Q: The target is a PadR N-terminal domain-containing transcription regulator from Actinomycetota: MTRQNPPLTEPQYFILASLMDGPLHGYGIIKAAEQATDGRLRIAVGTLYGALERMERAGLVAAGHEEIVDGRARRYYRLTEDGTEALGREALRMQQAAAVVIGRSRDAGAAPA

The starting design is an 80-residue minibinder: SAARDLTPRERRRYARRLYPILSRRLTELLEEFGATPGEIARHRRNLRRELRTGRGIRTAARAALTDPDALNAVLAQVPR

Here is the predicted structure of the unmutated complex.
Amino acid sequence: MTRQNPPLTEPQYFILASLMDGPLHGYGIIKAAEQATDGRLRIAVGTLYGALERMERAGLVAAGHEEIVDGRARRYYRLTEDGTEALGREALRMQQAAAVVIGRSRDAGAAPA
Amino acid sequence: SAARDLTPRERRRYARRLYPILSRRLTELLEEFGATPGEIARHRRNLRRELRTGRGIRTAARAALTDPDALNAVLAQVPR
């Protein structure tokens, strides 16, 4: 019996999405999420720390290797198999949800630009 | 929790005591997250500004002194 997972919040979605092309350190995640949303999503450092901790505990991300850069440790994060599945489920859910509205706008005669 | 309304002077004094503690924790997180020295400096300036203005300072003080997990609420209030 499969337990129903709660939906991802928008920050969680873009944090996970940022990791699809390989591991990133935390500031890399922040920059990738901002870029993917054209500046709309600007995740604060404390918010990211809490989100990564929770998603790691839920098995959606894993803390990866550490690197020493200029004498400072840098921790990387990676997407897990469970995280990949959760991301895909959420993406599909949002696509289906958007279709409901977009279809109605076209049927109501709204004129796109 | 009992210190609900500080005067502006009391807030400034409290912020001066808290800045070194919060700044160290913020720097540790930013280093772990791979921020550059310039990015770290900007975040530290923003923290100093937030502490002077008093926004969230009571919550930040309690979080920083007693519970590292509550520190996230402080750092969520510091602009990039």

Where do they meet?

A: The binder's first helix lies against a patch formed by the target's Gly26, Tyr27, Val45, Leu48 and Tyr49. Its second and fourth helices and C-terminus add contacts, including salt bridges to target Lys31 and Glu34. All structures and effects on binding here are model predictions, and none has been measured.

Q: What happens with the binder replacements L30Y and N72L?

A: Leu30 rests against target Tyr27 and Val45, and Asn72 against target Gly46 and Tyr49. The variant ranks worse than the starting design, which remains the parent, meaning the best design so far. It cannot be placed reliably on the target, so contacts offer no explanation.

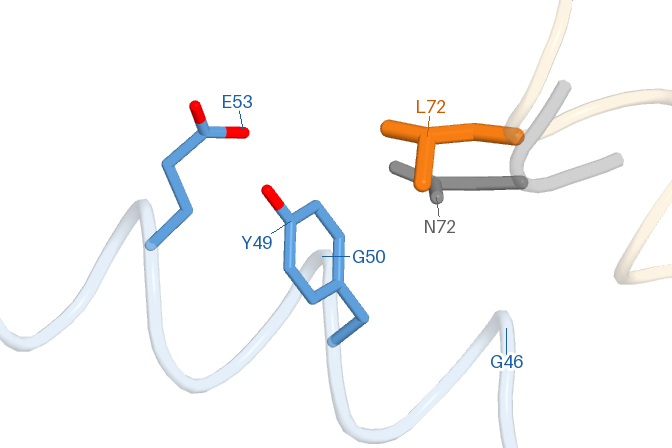
N72L beside target Gly46, Tyr49 and Glu53, with the old side chain gray, the new one orange and target residues blue. Dashes in these pictures mark polar contacts in a single prediction; the text follows the consensus of the predictions, so the two can differ.

Q: How about R25T, F33Y, A35V and H43W?

A: Phe33 sits among target Gly26, Val45, Leu48, Tyr49 and Leu52. Arg25 grazes target Tyr49, while Ala35 touches target Tyr27 and His43 hydrogen-bonds to it. The predicted effect is strongly negative. The binding geometry is uncertain; three larger side chains may crowd the site, but none can be singled out.

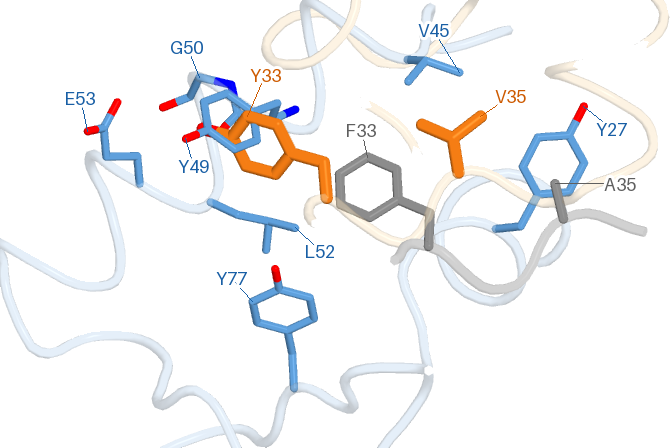
F33Y and A35V laid onto the parent's pose, near target Tyr27, Val45, Tyr49 and Tyr77.

Q: And F33L with H43D?

A: These replace the ring in the target's hydrophobic patch and a hydrogen-bond partner of target Tyr27. The variant is a poorer predicted binder, with no dependable structure for the complex. Leucine may fill the patch less well, though the aspartate could also be responsible.

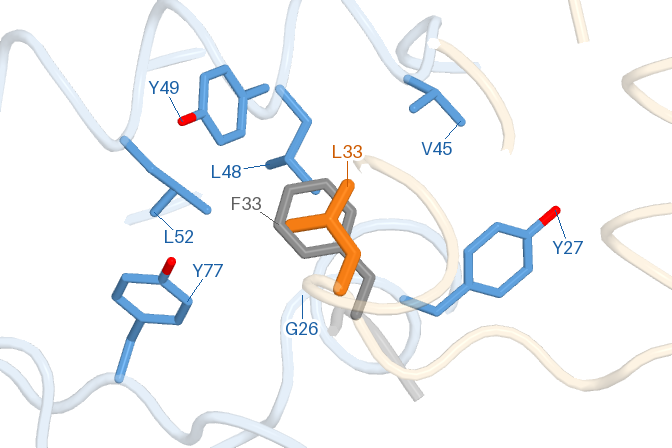
F33L among target Gly26, Tyr27, Val45, Leu48 and Tyr49.

Q: What do I40W and N72I do?

A: Ile40, in the second helix, has no lasting target contact, while Asn72 meets target Gly46 and Tyr49. This pair ranks far worse, and its placement is unresolved. A bulky tryptophan might disturb the binder's own packing, or isoleucine might fit the interface poorly.

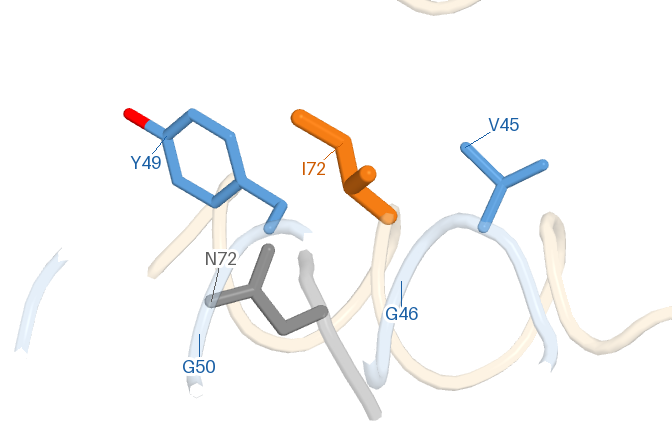
N72I overlaid on the parent's pose, with target Val45, Gly46, Tyr49 and Gly50.

Q: What about D5F, E32A, T59E and P68S?

A: Only Glu32 consistently engages the target, through packing, a salt bridge and a backbone hydrogen bond with target Arg75. The set is predicted to destabilize the complex. No clear pose emerges. Alanine cannot form that salt bridge, a plausible cost, but the other replacements may contribute.

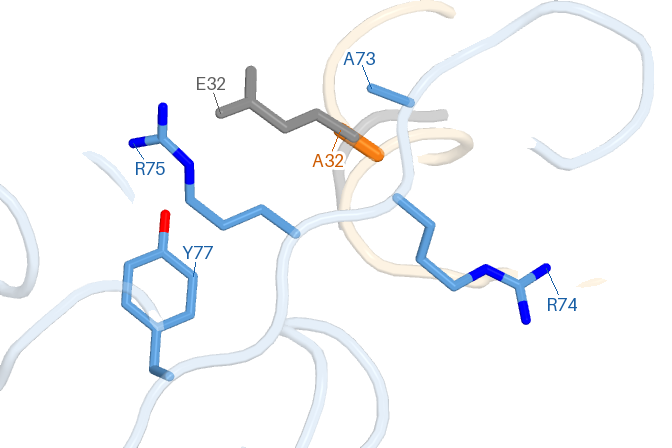
E32A next to target Ala73, Arg74, Arg75 and Tyr77.

Q: And L75S with A76S, in the binder's fourth helix?

A: Both old residues brush target Ala44 and Gly46, and Ala76 also grazes target Thr47. The variant ranks worse, leaving the starting design as parent. With no trustworthy pose, one guess is that two serines weaken the helix and remove useful nonpolar surface.

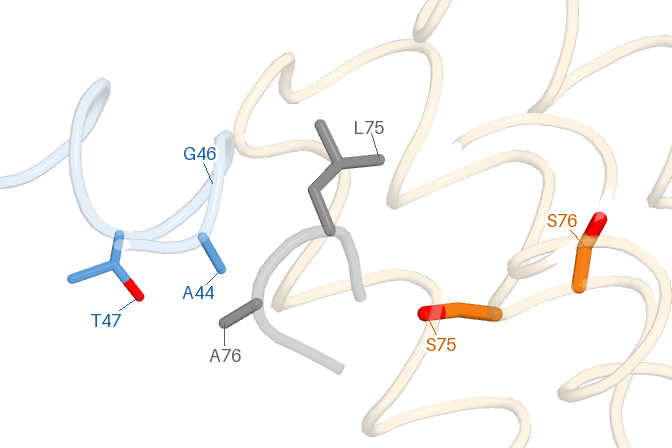
L75S and A76S laid onto the parent's pose, opposite target Ala44, Gly46 and Thr47.

Q: How do F33W and E50F fare?

A: Phe33 occupies the hydrophobic patch, its backbone hydrogen-bonded to target His25, Gly26 and Tyr27. Glu50 has no regular target partner. The variant is a better predicted binder and becomes the parent. Trp33 packs against target Gly26, Tyr27, Val45, Leu48 and Tyr49, keeps the backbone bond to Tyr27 and adds a hydrogen bond to target Tyr77. Binder Arg80 also gains contact with target Ala44. Tryptophan offers both a broad ring and an NH donor, making it the likelier cause, since Phe50 stays off the interface. The two effects are not separated, however.

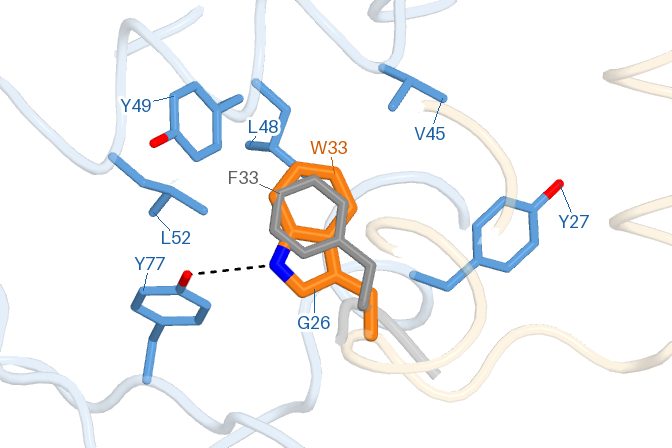
F33W surrounded by target Tyr27, Val45, Leu48, Tyr49 and Tyr77.

Q: What comes of A35G and L75F?

A: Ala35, in the loop after the first helix, leans on target Tyr27, and Leu75 skims target Ala44 and Gly46. The variant ranks far worse and has no reliable pose. Glycine removes the methyl group and adds flexibility, which may unsettle the loop near binder Trp33, though Phe75 could also matter.

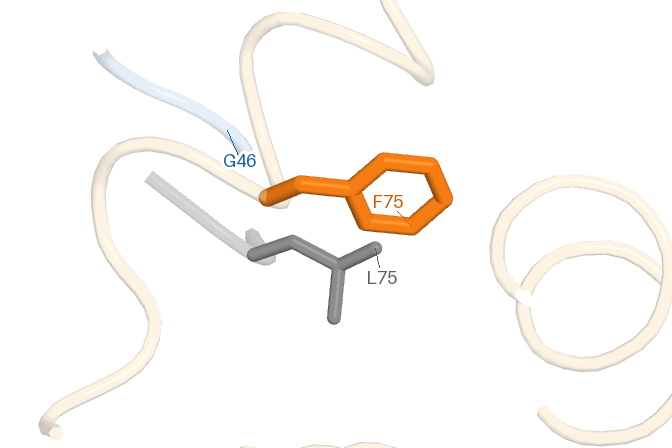
L75F near target Gly46.

Q: And L29I with L75F?

A: Leu29, in the first helix, touches target Val45 and Tyr49; Leu75 again makes only glancing contact. The predicted effect is positive, and both replacements are carried forward. Ile29 retains Tyr49 and Phe75 reaches Val45, which binder Leu30 releases. Binder Arg25 gains a hydrogen bond to target Tyr49. This redistributed packing may fit better. Phe75 is acceptable here, which points toward Gly35 as the previous problem without proving it.

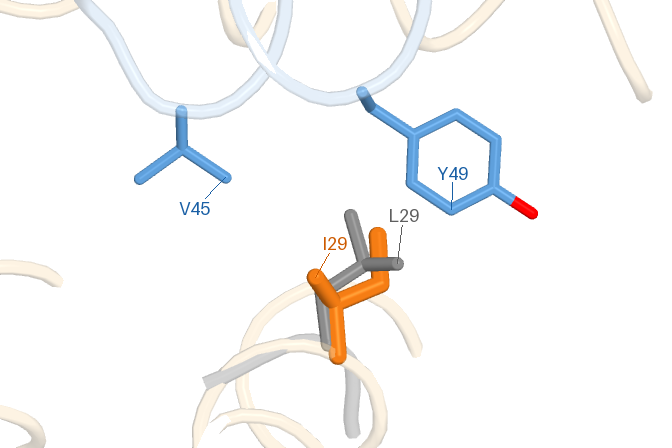
L29I beside target Val45 and Tyr49.

Q: What about D5W, G56L, L71Q and F75Y?

A: Of the old residues, only Phe75 has a steady target contact, with Val45. The variant ranks better, and all four replacements enter the parent. Tyr75 only brushes target Ala44, Val45 and Gly46, and the others remain off the interface. Binder Arg25 loses its hydrogen bond, binder Glu31 leaves target Arg72, and binder Asp69 approaches the like-charged target Glu53. These contacts do not explain the gain.

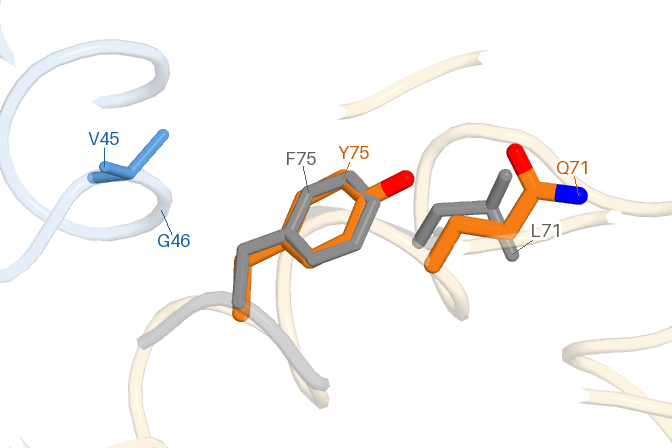
F75Y and L71Q with target Val45 and Gly46.

Q: How does the parent respond to E32R, W33L, I57S and R80D?

A: Glu32 holds target Arg75, Trp33 fills the patch, and Ile57 has no persistent target contact. Arg80 lies along target Ile30, Arg42, Ile43 and Ala44 and forms a salt bridge with target Glu34. The result is a far poorer predicted binder, with no settled pose. Both charge reversals could bring repulsion, on top of losing the large ring.

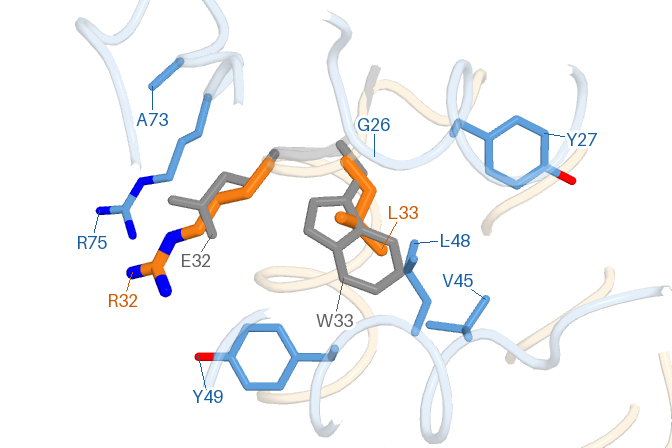
W33L and E32R near target Tyr27, Val45, Tyr49 and Arg75.

Q: What do L26G and A35I do?

A: Leu26 contacts target Val45, and Ala35 target Tyr27. Together the replacements are predicted to destabilize the complex greatly. The binder shifts: Gly26 merely grazes target Tyr49, Ile35 touches Tyr27 and Val45, and binder Leu30 and Trp33 lose their hold on Tyr27, including the backbone bond. Isoleucine may wedge them away, while glycine may weaken the first helix.

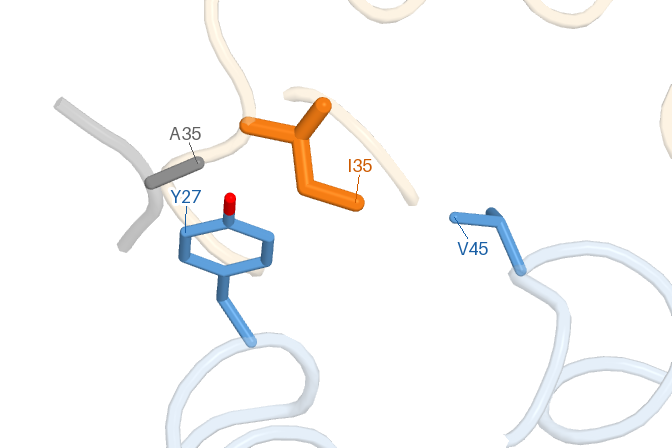
A35I beside target Tyr27 and Val45.

Q: And A35L with H43E?

A: Both old residues touch target Tyr27, His43 with a hydrogen bond too. This variant ranks far worse. Leu35 still meets Tyr27, but Glu43 lies against target Val45 instead. Binder Leu30 and Trp33 stop packing against Tyr27, and binder Glu32 loses its backbone bond to target Arg75. Extra bulk, the missing histidine or both probably disrupt the cluster around the tyrosine.

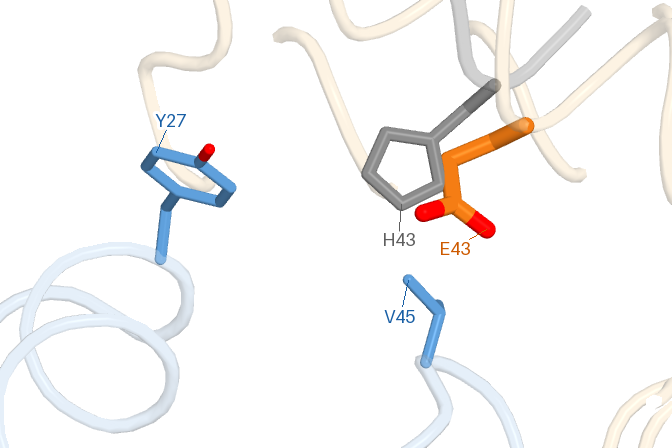
H43E with target Tyr27 and Val45.

Q: What about E32R and W33L on their own?

A: Glu32 pairs its backbone with target Arg75, and Trp33 spans the patch and bonds to target Tyr77. The predicted effect is strongly negative, even with binder Ile57 and Arg80 intact. Arg32 sits near the similarly positive Arg75. Leu33 makes backbone bonds but packs only against target Gly26 and Leu48, and the Tyr77 bond disappears. Binder Glu39 also loses its salt bridge to target Lys31. Repulsion and an underfilled patch are both plausible causes.

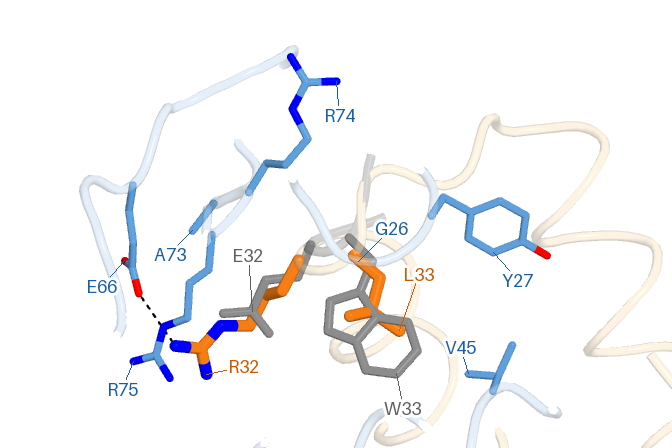
W33L and E32R alongside target Gly26, Tyr27, Val45 and Arg75.

Q: How about A3R, I21A, W33L and N72D?

A: Ala3 and Ile21 lack steady target contacts, Trp33 covers the patch, and Asn72 touches target Tyr49. The variant is a much poorer predicted binder. Leu33 keeps part of the patch but misses target Ile30, Tyr49 and Tyr77, and Asp72 meets target Gly46 instead. Binder Glu32 loses its backbone bond too. Every variant with Leu33 ranks below its parent, suggesting that leucine is too small, although it never appears alone.

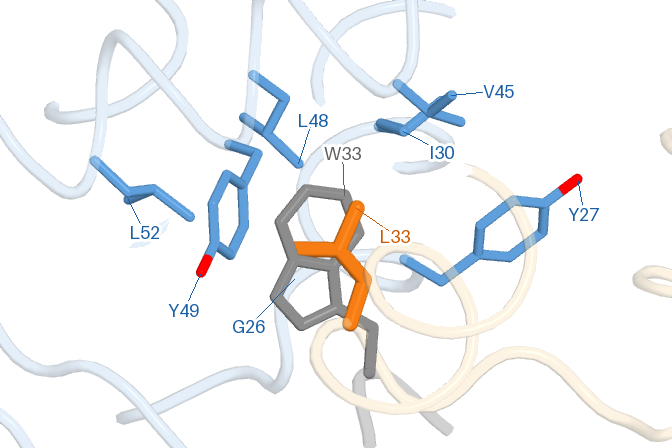
W33L amid target Gly26, Tyr27, Ile30, Val45, Leu48 and Tyr49.

Q: And I29M with Y75S?

A: Ile29 rests on target Tyr49, and Tyr75 lightly touches target Ala44, Val45 and Gly46. The pair ranks far worse, and its pose is too uncertain to show why. Flexible methionine may pack less firmly, or serine may leave a gap.

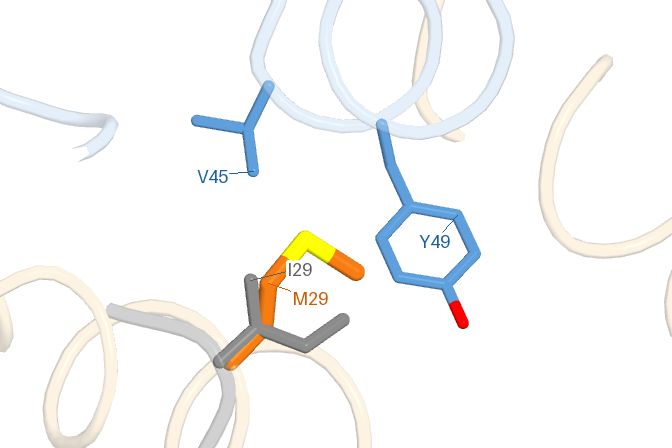
I29M next to target Val45 and Tyr49.

Q: Which design ranks best overall?

A: The one carrying D5W, L29I, F33W, E50F, G56L, L71Q and L75Y. It is a far better predicted binder than the start, with a confidently modelled interface. Its sequence is: SAARWLTPRERRRYARRLYPILSRRLTEILEEWGATPGEIARHRRNLRRFLRTGRLIRTAARAALTDPDAQNAVYAQVPR

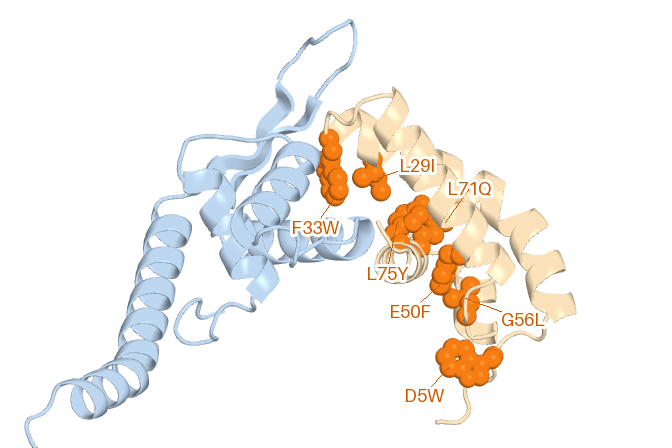
The final complex, with the target pale blue, the binder pale orange and side chains that differ from the start as orange spheres.

Q: What does this target want from a binder?

A: The predictions favor a large aromatic residue at binder position 33, particularly tryptophan, which covers the patch around target Val45, Leu48 and Tyr49 while hydrogen-bonding to target Tyr77. They also favor enclosing target Tyr27 with the binder's nonpolar Leu30, small Ala35, Glu39, and hydrogen-bonding Arg42 and His43. Nearby, the binder's aliphatic Leu26 covers target Val45, and its Ile29 and Asn72 cover target Tyr49.

At the edges, the favored design has complementary charges: binder Glu32 by target Arg75, binder Glu39 by target Lys31, and binder Arg80 by target Glu34. An aromatic residue at binder position 75 accompanies two gains, though its role is unclear.

The predictions argue against binders with leucine at 33, arginine at 32, serine at 75, or either glycine or a bulkier residue in place of Ala35. Variants replacing His43 or Asn72 also rank worse. Because every variant combines replacements, these preferences for individual positions remain inferences.